Researcher: A tyrosine on one of the target's last strands lies against both of the first two helices of my minibinder. The target is a DUF7668 domain-containing protein from Bacillota.

Target sequence: MNIEQQIKNGVKEIVELLVKEEYRKLEEMNKIGVLTASELSEAILQYGEKLTLPPNQFFDEMDIFKLDNSQKYSEEYSIDFELWSNNRKSDLTLSCEATVNEKNEVNVTIYSVHVL

Starting binder: MSDAELATYFILSLNYPTAAARELERGGGSGAEFRRQKARRLLARLRERLPEFRDPELYDRFKARIEELMEKLA

Backbone model:
């Protein structure tokens, strides 16, 4: 499976867990980053609408940006994905980080949930 | 948009700059420069909207938070 498809699968897994409100499972899987699970859940609660899954094909449309760095043994990507609520696109953006190890294995983690 | 709605918008928009500042405080990592610059662009956009607040207390509160984050991300 190529790197881009691994990134998309990782983001999809995170989105599915966010929709199910499984923040403890995200922590157990080491998918929470610099913001805490409490901060993420509070942001979504404050938004005031229940997250819903996008249509499956929407996961093919995420914004994946390869970061320029000089580390010769790893690649890093920044991902922005529009979360959905009430079965339509929301103003909430999920930002994720993806890192690629020497074996071309991708790890995707949450960076932020925010508007803009 | 009411001041209450605008305040919620600001609070949610500040999550990304908050994460970026926290990342830098912890030493940063690969890609921290990209995220720092993106956070600064988001803060600049919020700064432009500060005058939409009718309540001067809300204006001052968010202005101070934006300035604090800009300094951390300088």
């Amino acid at each position: 499976m190529n790197i881009e498809q691994q990134i998309k699968n990782g983001v999809k897994e995170i989105v599915e867990l966010l929709v199910k409100e499984e923040y403890r499972k995200l922590e157990e899987m080491n998918k929470i980053g610099v913001l805490t699970a409490s901060e993420l859940s509070e942001a979504i609660l404050q938004y005031g609408e229940k997250l819903t899954l996008p249509p499956n094909q929407f996961f093919d449309e995420m914004d994946i940006f390869k970061l320029d760095n000089s580390q010769k043994y790893s690649e890093e990507y920044s991902i922005d994905f529009e979360l959905w609520s009430n079965n339509r696109k929301s103003d909430l953006t999920l930002s994720c980080e993806a890192t690629v190890n020497e074996k071309n294995e991708v790890n995707v983690t949450i960076y932020s949930v925010h508007v803009l | 948009m009411s001041d209450a709605e605008l305040a919620t918008y600001f609070i949610l928009s500040l999550n990304y700059p908050t994460a970026a500042a926290r990342e830098l405080e912890r030493g940063g990592g690969s890609g921290a420069e990209f995220r720092r610059q993106k956070a600064r662009r988001l803060l600049a956009r919020l700064r432009e909207r500060l005058p939409e607040f009718r309540d001067p207390e809300l204006y001052d509160r968010f202005k101070a938070r934006i300035e604090e984050l800009m300094e951390k991300l300088a």

Modeller: That is the target's Tyr111. All structures and binding effects here are computer predictions, not laboratory measurements. Mutations always refer to the binder, and each step is compared with the baseline, the best design so far.

Researcher: True or false: R22A with F34K changes binding very little.

Modeller: False; predicted binding deteriorates sharply. In binder helix 1, Arg22 gives up a hydrogen bond to the target's Val34 backbone and a salt bridge with Glu39. In helix 2, Phe34 rests on the target's Phe65, Leu67 and Ser78, whereas lysine only grazes Phe65. Either loss could be responsible.

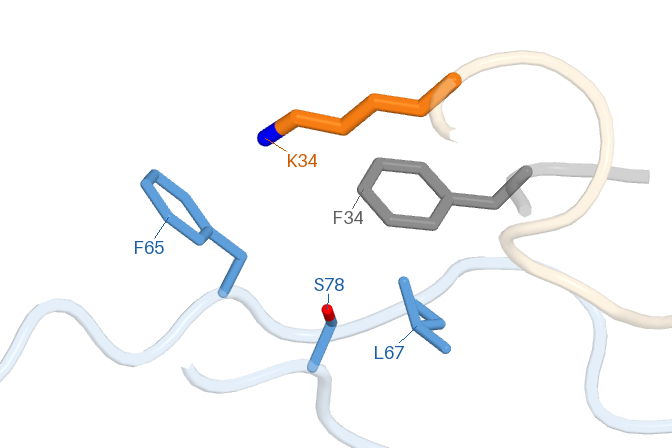
F34K beside target Phe65, Leu67 and Ser78, with the old side chain gray, the new one orange and target residues blue. In every panel, a dashed line is a polar contact in that particular model; a bond that most other predictions lack is treated as absent in the text.

Researcher: Could L12E strengthen binding?

Modeller: No, the model expects a large loss. Leu12, in helix 1, sits against the target's Ala43, Tyr47 and Val115. Glutamate gains backbone hydrogen bonds but leaves Ala43, and burying its charge among these largely nonpolar groups is probably costly.

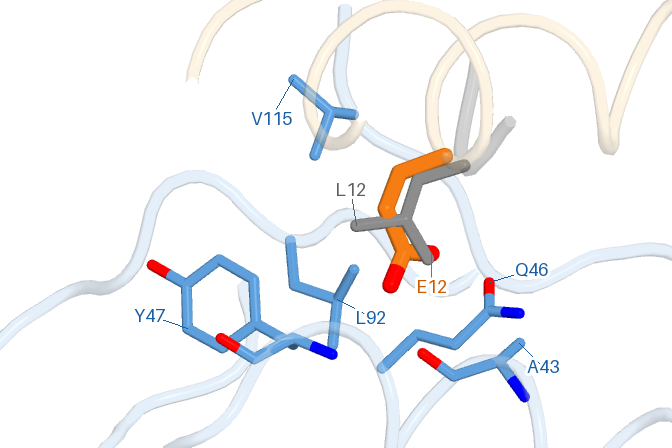
L12E among target Ala43, Gln46, Tyr47 and Val115.

Researcher: Does Y9F with K38R make a better binder?

Modeller: Yes, it is predicted to, and it becomes the baseline. Phe9 in helix 1 keeps tyrosine's contacts with the target's Val115 and Leu116, and Arg38 in helix 2 keeps lysine's salt bridge to Asp80. The unchanged contacts don't explain the gain.

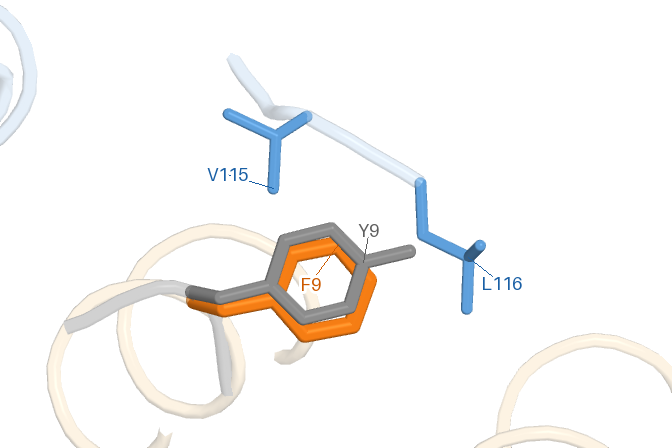
Y9F beside target Val115 and Leu116.

Researcher: True or false: A20N with F34A leaves binding much as it is.

Modeller: False; computed binding falls steeply. Asn20 in helix 1 adds a hydrogen bond to the target's Tyr111, while binder Ala19 loses one. Ala34 hardly reaches Leu67 on the target patch the ring covered. I suspect the missing ring, though the mutations come together.

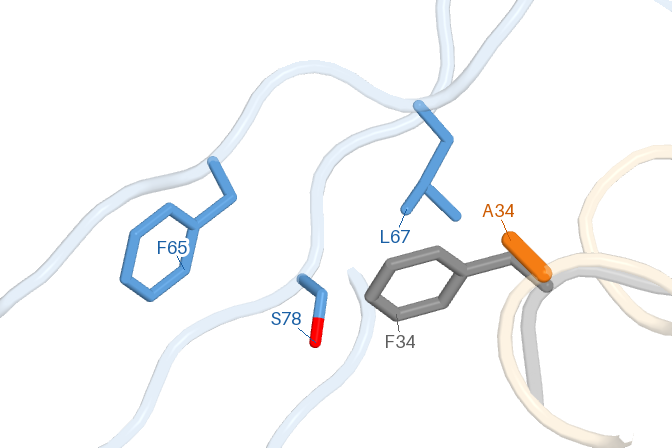
F34A facing target Phe65, Leu67 and Ser78.

Researcher: Might S13A with F34Y boost binding?

Modeller: Yes, the prediction improves, and both join the baseline. Ala13 in helix 1 touches the target's Val115 as well as Leu116, nonpolar neighbours that may suit it better than serine. Tyr34 preserves the ring's contacts. Neither can take sole credit.

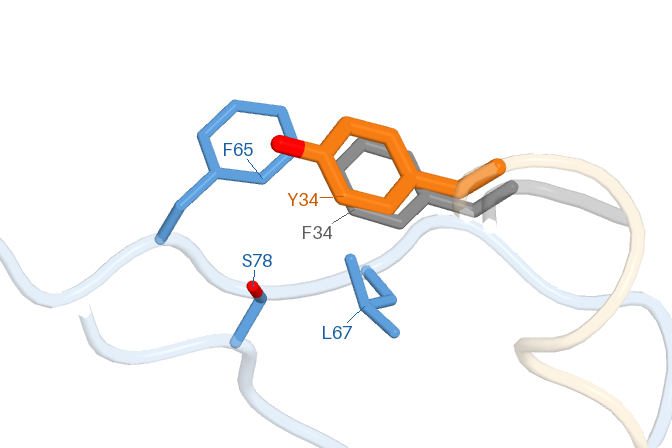
F34Y against target Phe65, Leu67 and Ser78.

Researcher: Is the L12Y and Y16F version better than the baseline?

Modeller: No, it is predicted to be far poorer. Tyr12 reaches the target's Leu92 and adds backbone hydrogen bonds, but Phe16 in helix 1 loses hold of Ser112. Binder Arg45 and Leu46 also leave the target's Leu116. A bulky ring at 12 may shift the binder, though Y16F could contribute.

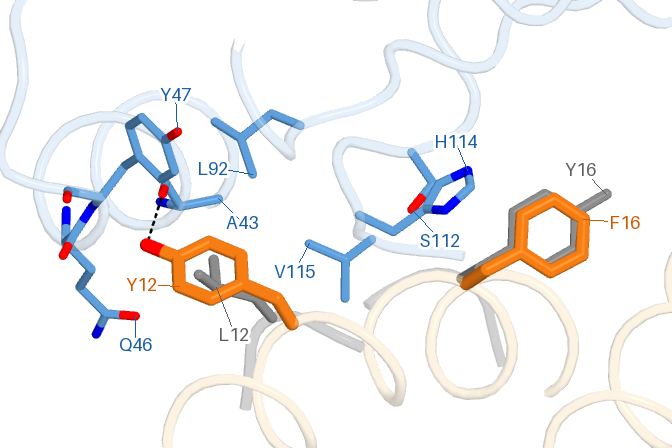
L12Y and Y16F with target Ala43, Tyr47, Leu92, Ser112 and Val115.

Researcher: True or false: R45E makes little difference.

Modeller: True, by the prediction, so the baseline stands. Both side chains lean from helix 2 onto the target's Leu116, suggesting that this contact depends on their carbon stems more than their charge.

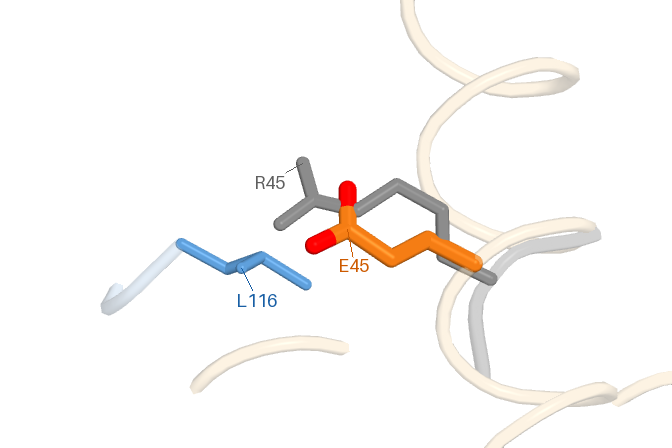
R45E next to target Leu116.

Researcher: Could G31E with R35W tighten binding?

Modeller: No, computed binding stays level, and neither is kept. Glu31, in the loop, loses glycine's backbone hydrogen bond to the target's Glu76. Trp35 in helix 2 trades salt bridges with Glu76 and Glu97 for packing on Leu67, Ser78 and Glu97, still touching Tyr111. The broad ring may offset the lost polar contacts.

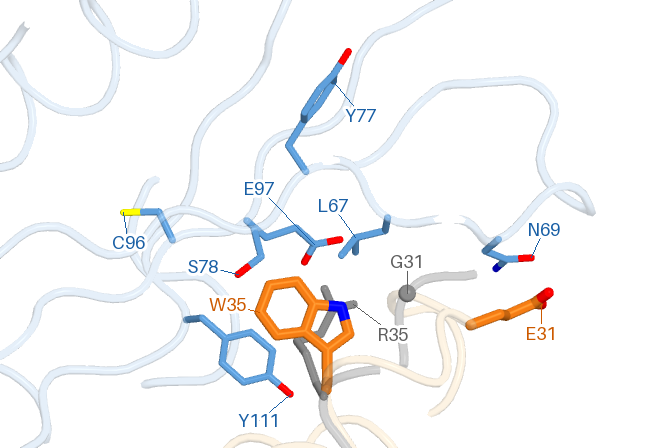
R35W and G31E near target Leu67, Asn69, Ser78, Glu97 and Tyr111.

Researcher: Is A19V an improvement?

Modeller: No, it is predicted to be on par, so alanine stays. Valine, in helix 1, still touches the target's Tyr111 and gains Val34, but loses the backbone hydrogen bond to Tyr111, perhaps an even exchange.

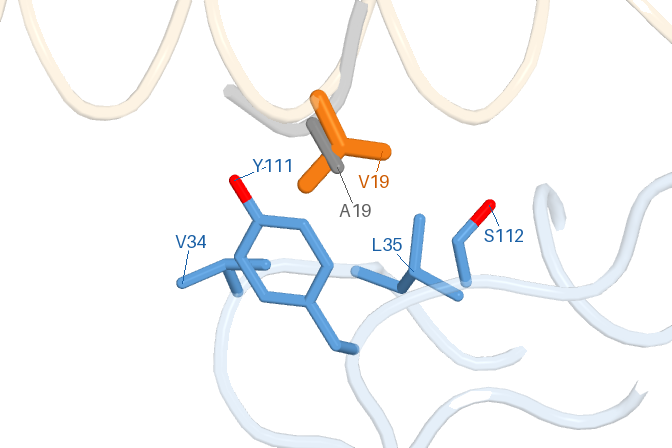
A19V beside target Val34 and Tyr111.

Researcher: True or false: R61M hardly alters binding.

Modeller: True in the model, and it is not kept. Position 61 is in helix 3, where neither side chain makes lasting contact with the target.

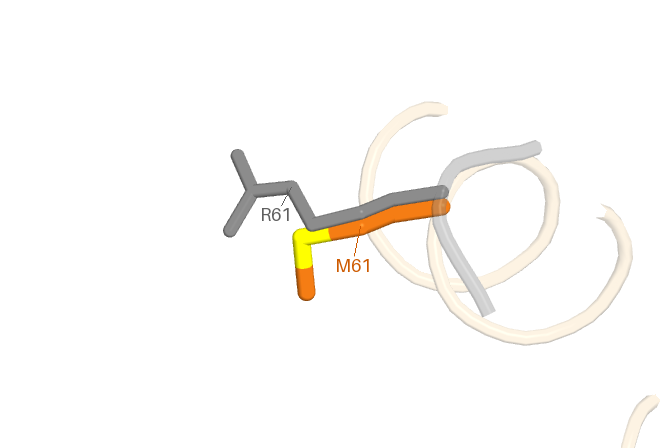
R61M, with no target residue close enough to draw.

Researcher: Could A19R increase affinity?

Modeller: No, predicted affinity drops. Arginine reaches the target's Val34 and Leu35 and bonds to the Tyr111 backbone, but binder Tyr16 and Arg22 lose their hydrogen bonds to Ser112 and Val34. Its length probably disturbs these neighbours.

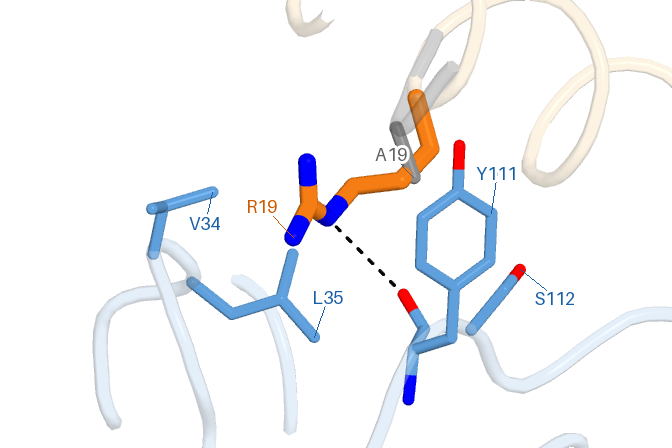
A19R among target Val34, Leu35, Tyr111 and Ser112.

Researcher: Does R45E with M70E beat the baseline?

Modeller: No, their predictions are comparable, and the baseline holds. Glu45 again touches the target's Leu116, and position 70 in helix 3 has no stable target contact before or after.

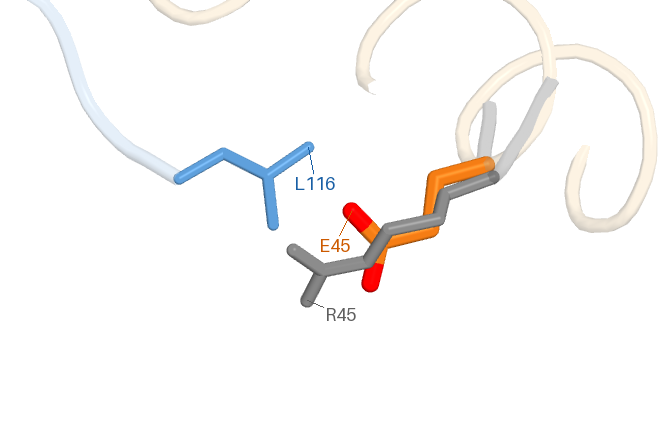
R45E alongside target Leu116.

Researcher: True or false: E23F with S30K has little effect.

Modeller: False; modelled binding is much weaker. Phe23 in helix 1 removes a negative charge near the target's Glu97, but replaces a hydrogen bond to Tyr111 with packing. In the loop, Lys30 bonds to the target's Ser74 where serine bonded to Glu76. Binder Ala19 also loses its bond to Tyr111. The original polar links may help position the binder.

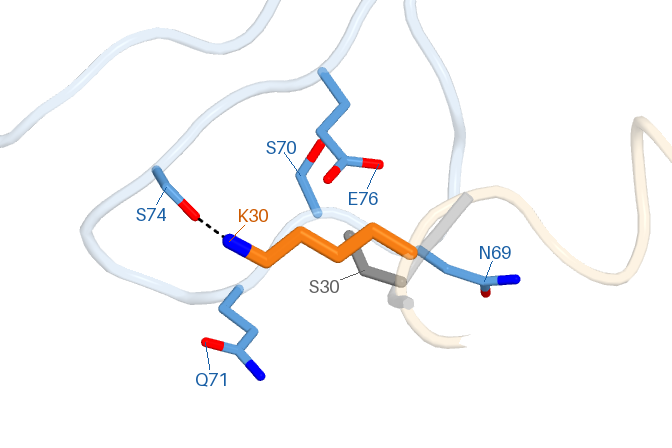
S30K near target Asn69, Ser74 and Glu76.

Researcher: Might L12I enhance binding?

Modeller: Yes, a gain is predicted, and it enters the baseline. Isoleucine retains leucine's contacts with the target's Ala43, Gln46, Tyr47 and Val115 and adds His114. Binder Thr8 now meets Gln46, while Asn15 and Ala19 meet Leu35. With size and nonpolar character unchanged, the different branching presumably seats helix 1 more snugly.

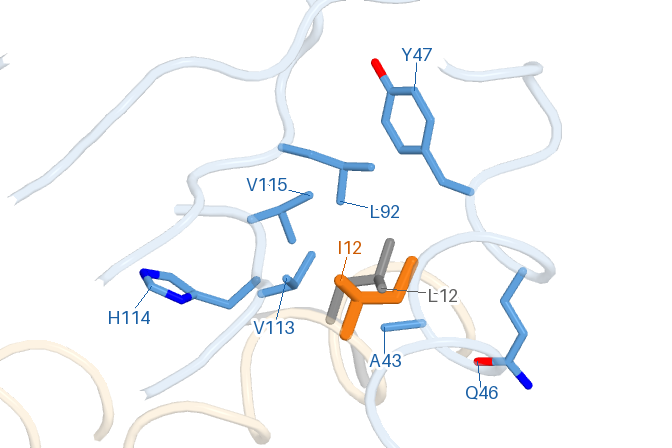
L12I among target Ala43, Gln46, Tyr47, His114 and Val115.

Researcher: Is the design with A13W and Y34Q the stronger binder?

Modeller: No, it is expected to be far weaker. Trp13 touches the target's Leu116 as well as Val115, but binder Leu42 and Leu46 lose Leu116, possibly crowded out. Gln34 abandons the ring's packing and just brushes the target's Leu67 and Asp68. Both could hurt.

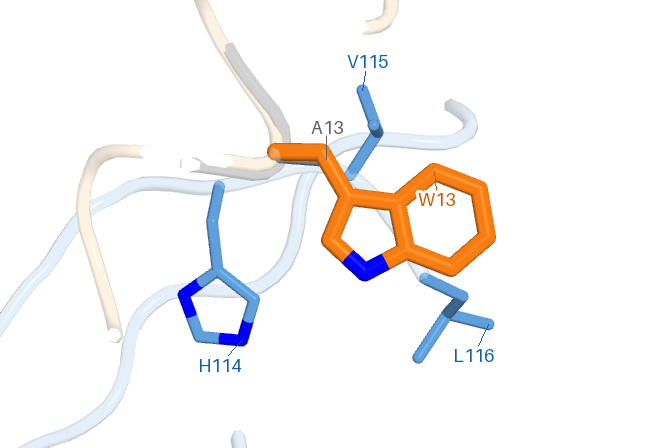
A13W beside target His114, Val115 and Leu116.

Researcher: True or false: A19L with R35I barely changes binding.

Modeller: False; the predicted decline is large. Leu19 gains the target's Ser112 but loses the backbone bond to Tyr111. Ile35 keeps only Tyr111, giving up both salt bridges without tryptophan's wider packing. Crowding at 19, lost contacts at 35, or both may be the cause.

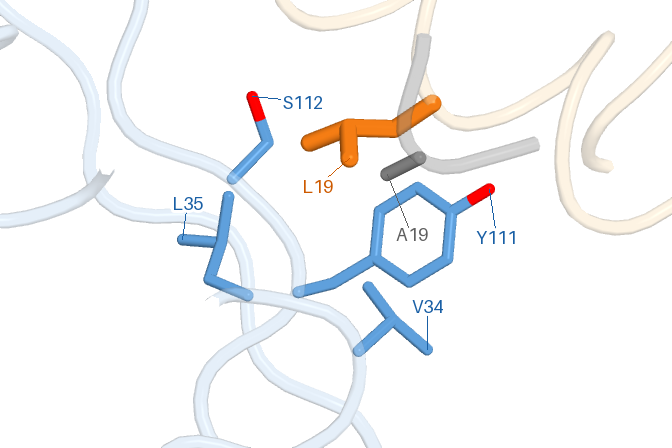
A19L with target Val34, Leu35, Tyr111 and Ser112.

Researcher: Could N15M with R22Y improve binding?

Modeller: No, the model has it weakening. Met15 in helix 1 gains packing on the target's Glu39 and Ala43 and a backbone bond to Ser112, but loses asparagine's bond to the Val113 backbone. Tyr22 swaps the Glu39 salt bridge for a hydrogen bond and loses the bond to Val34. The new packing apparently fails to compensate.

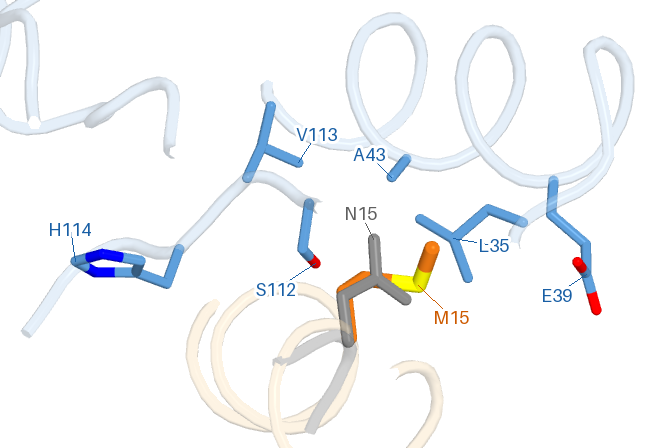
N15M near target Leu35, Glu39, Ala43, Ser112 and Val113.

Researcher: Which design is best overall?

Modeller: The one carrying Y9F, L12I, S13A, F34Y and K38R. Its predicted binding is far better than the start's, with a confidently modelled interface.

Final binder: MSDAELATFFIIALNYPTAAARELERGGGSGAEYRRQRARRLLARLRERLPEFRDPELYDRFKARIEELMEKLA

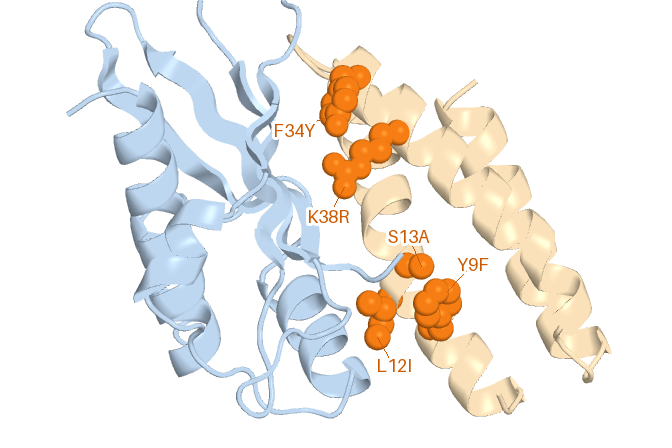
The final complex, with the target pale blue, the binder pale orange and side chains that differ from the start as orange spheres.

Researcher: What does this target want from a binder?

Modeller: The predictions favor a medium-sized nonpolar side chain at binder position 12, preferably isoleucine, between the target's Tyr47 and Val115. They favor an aromatic ring at 34 over the target's Phe65, Leu67 and Ser78, although every change there comes paired with another. Binder Phe9, Ala13, Leu42 and Leu46 supply nonpolar cover for the target's Val115 and Leu116. Beside the target's Tyr111, the best design keeps Tyr16 and a small residue at 19.

Its polar links run from binder Asn15 to the target's Val113 backbone, Arg22 to Glu39, Glu23 to Tyr111, Ser30 to Glu76, Arg35 to Glu76 and Glu97, and Arg38 to Asp80, though their individual worth is unresolved. Positions 45, 61 and 70 tolerate the changes tried. The predictions argue against glutamate at 12 and arginine at 19 and, less directly, against large rings at 12 or 13 and giving up the ring at 34.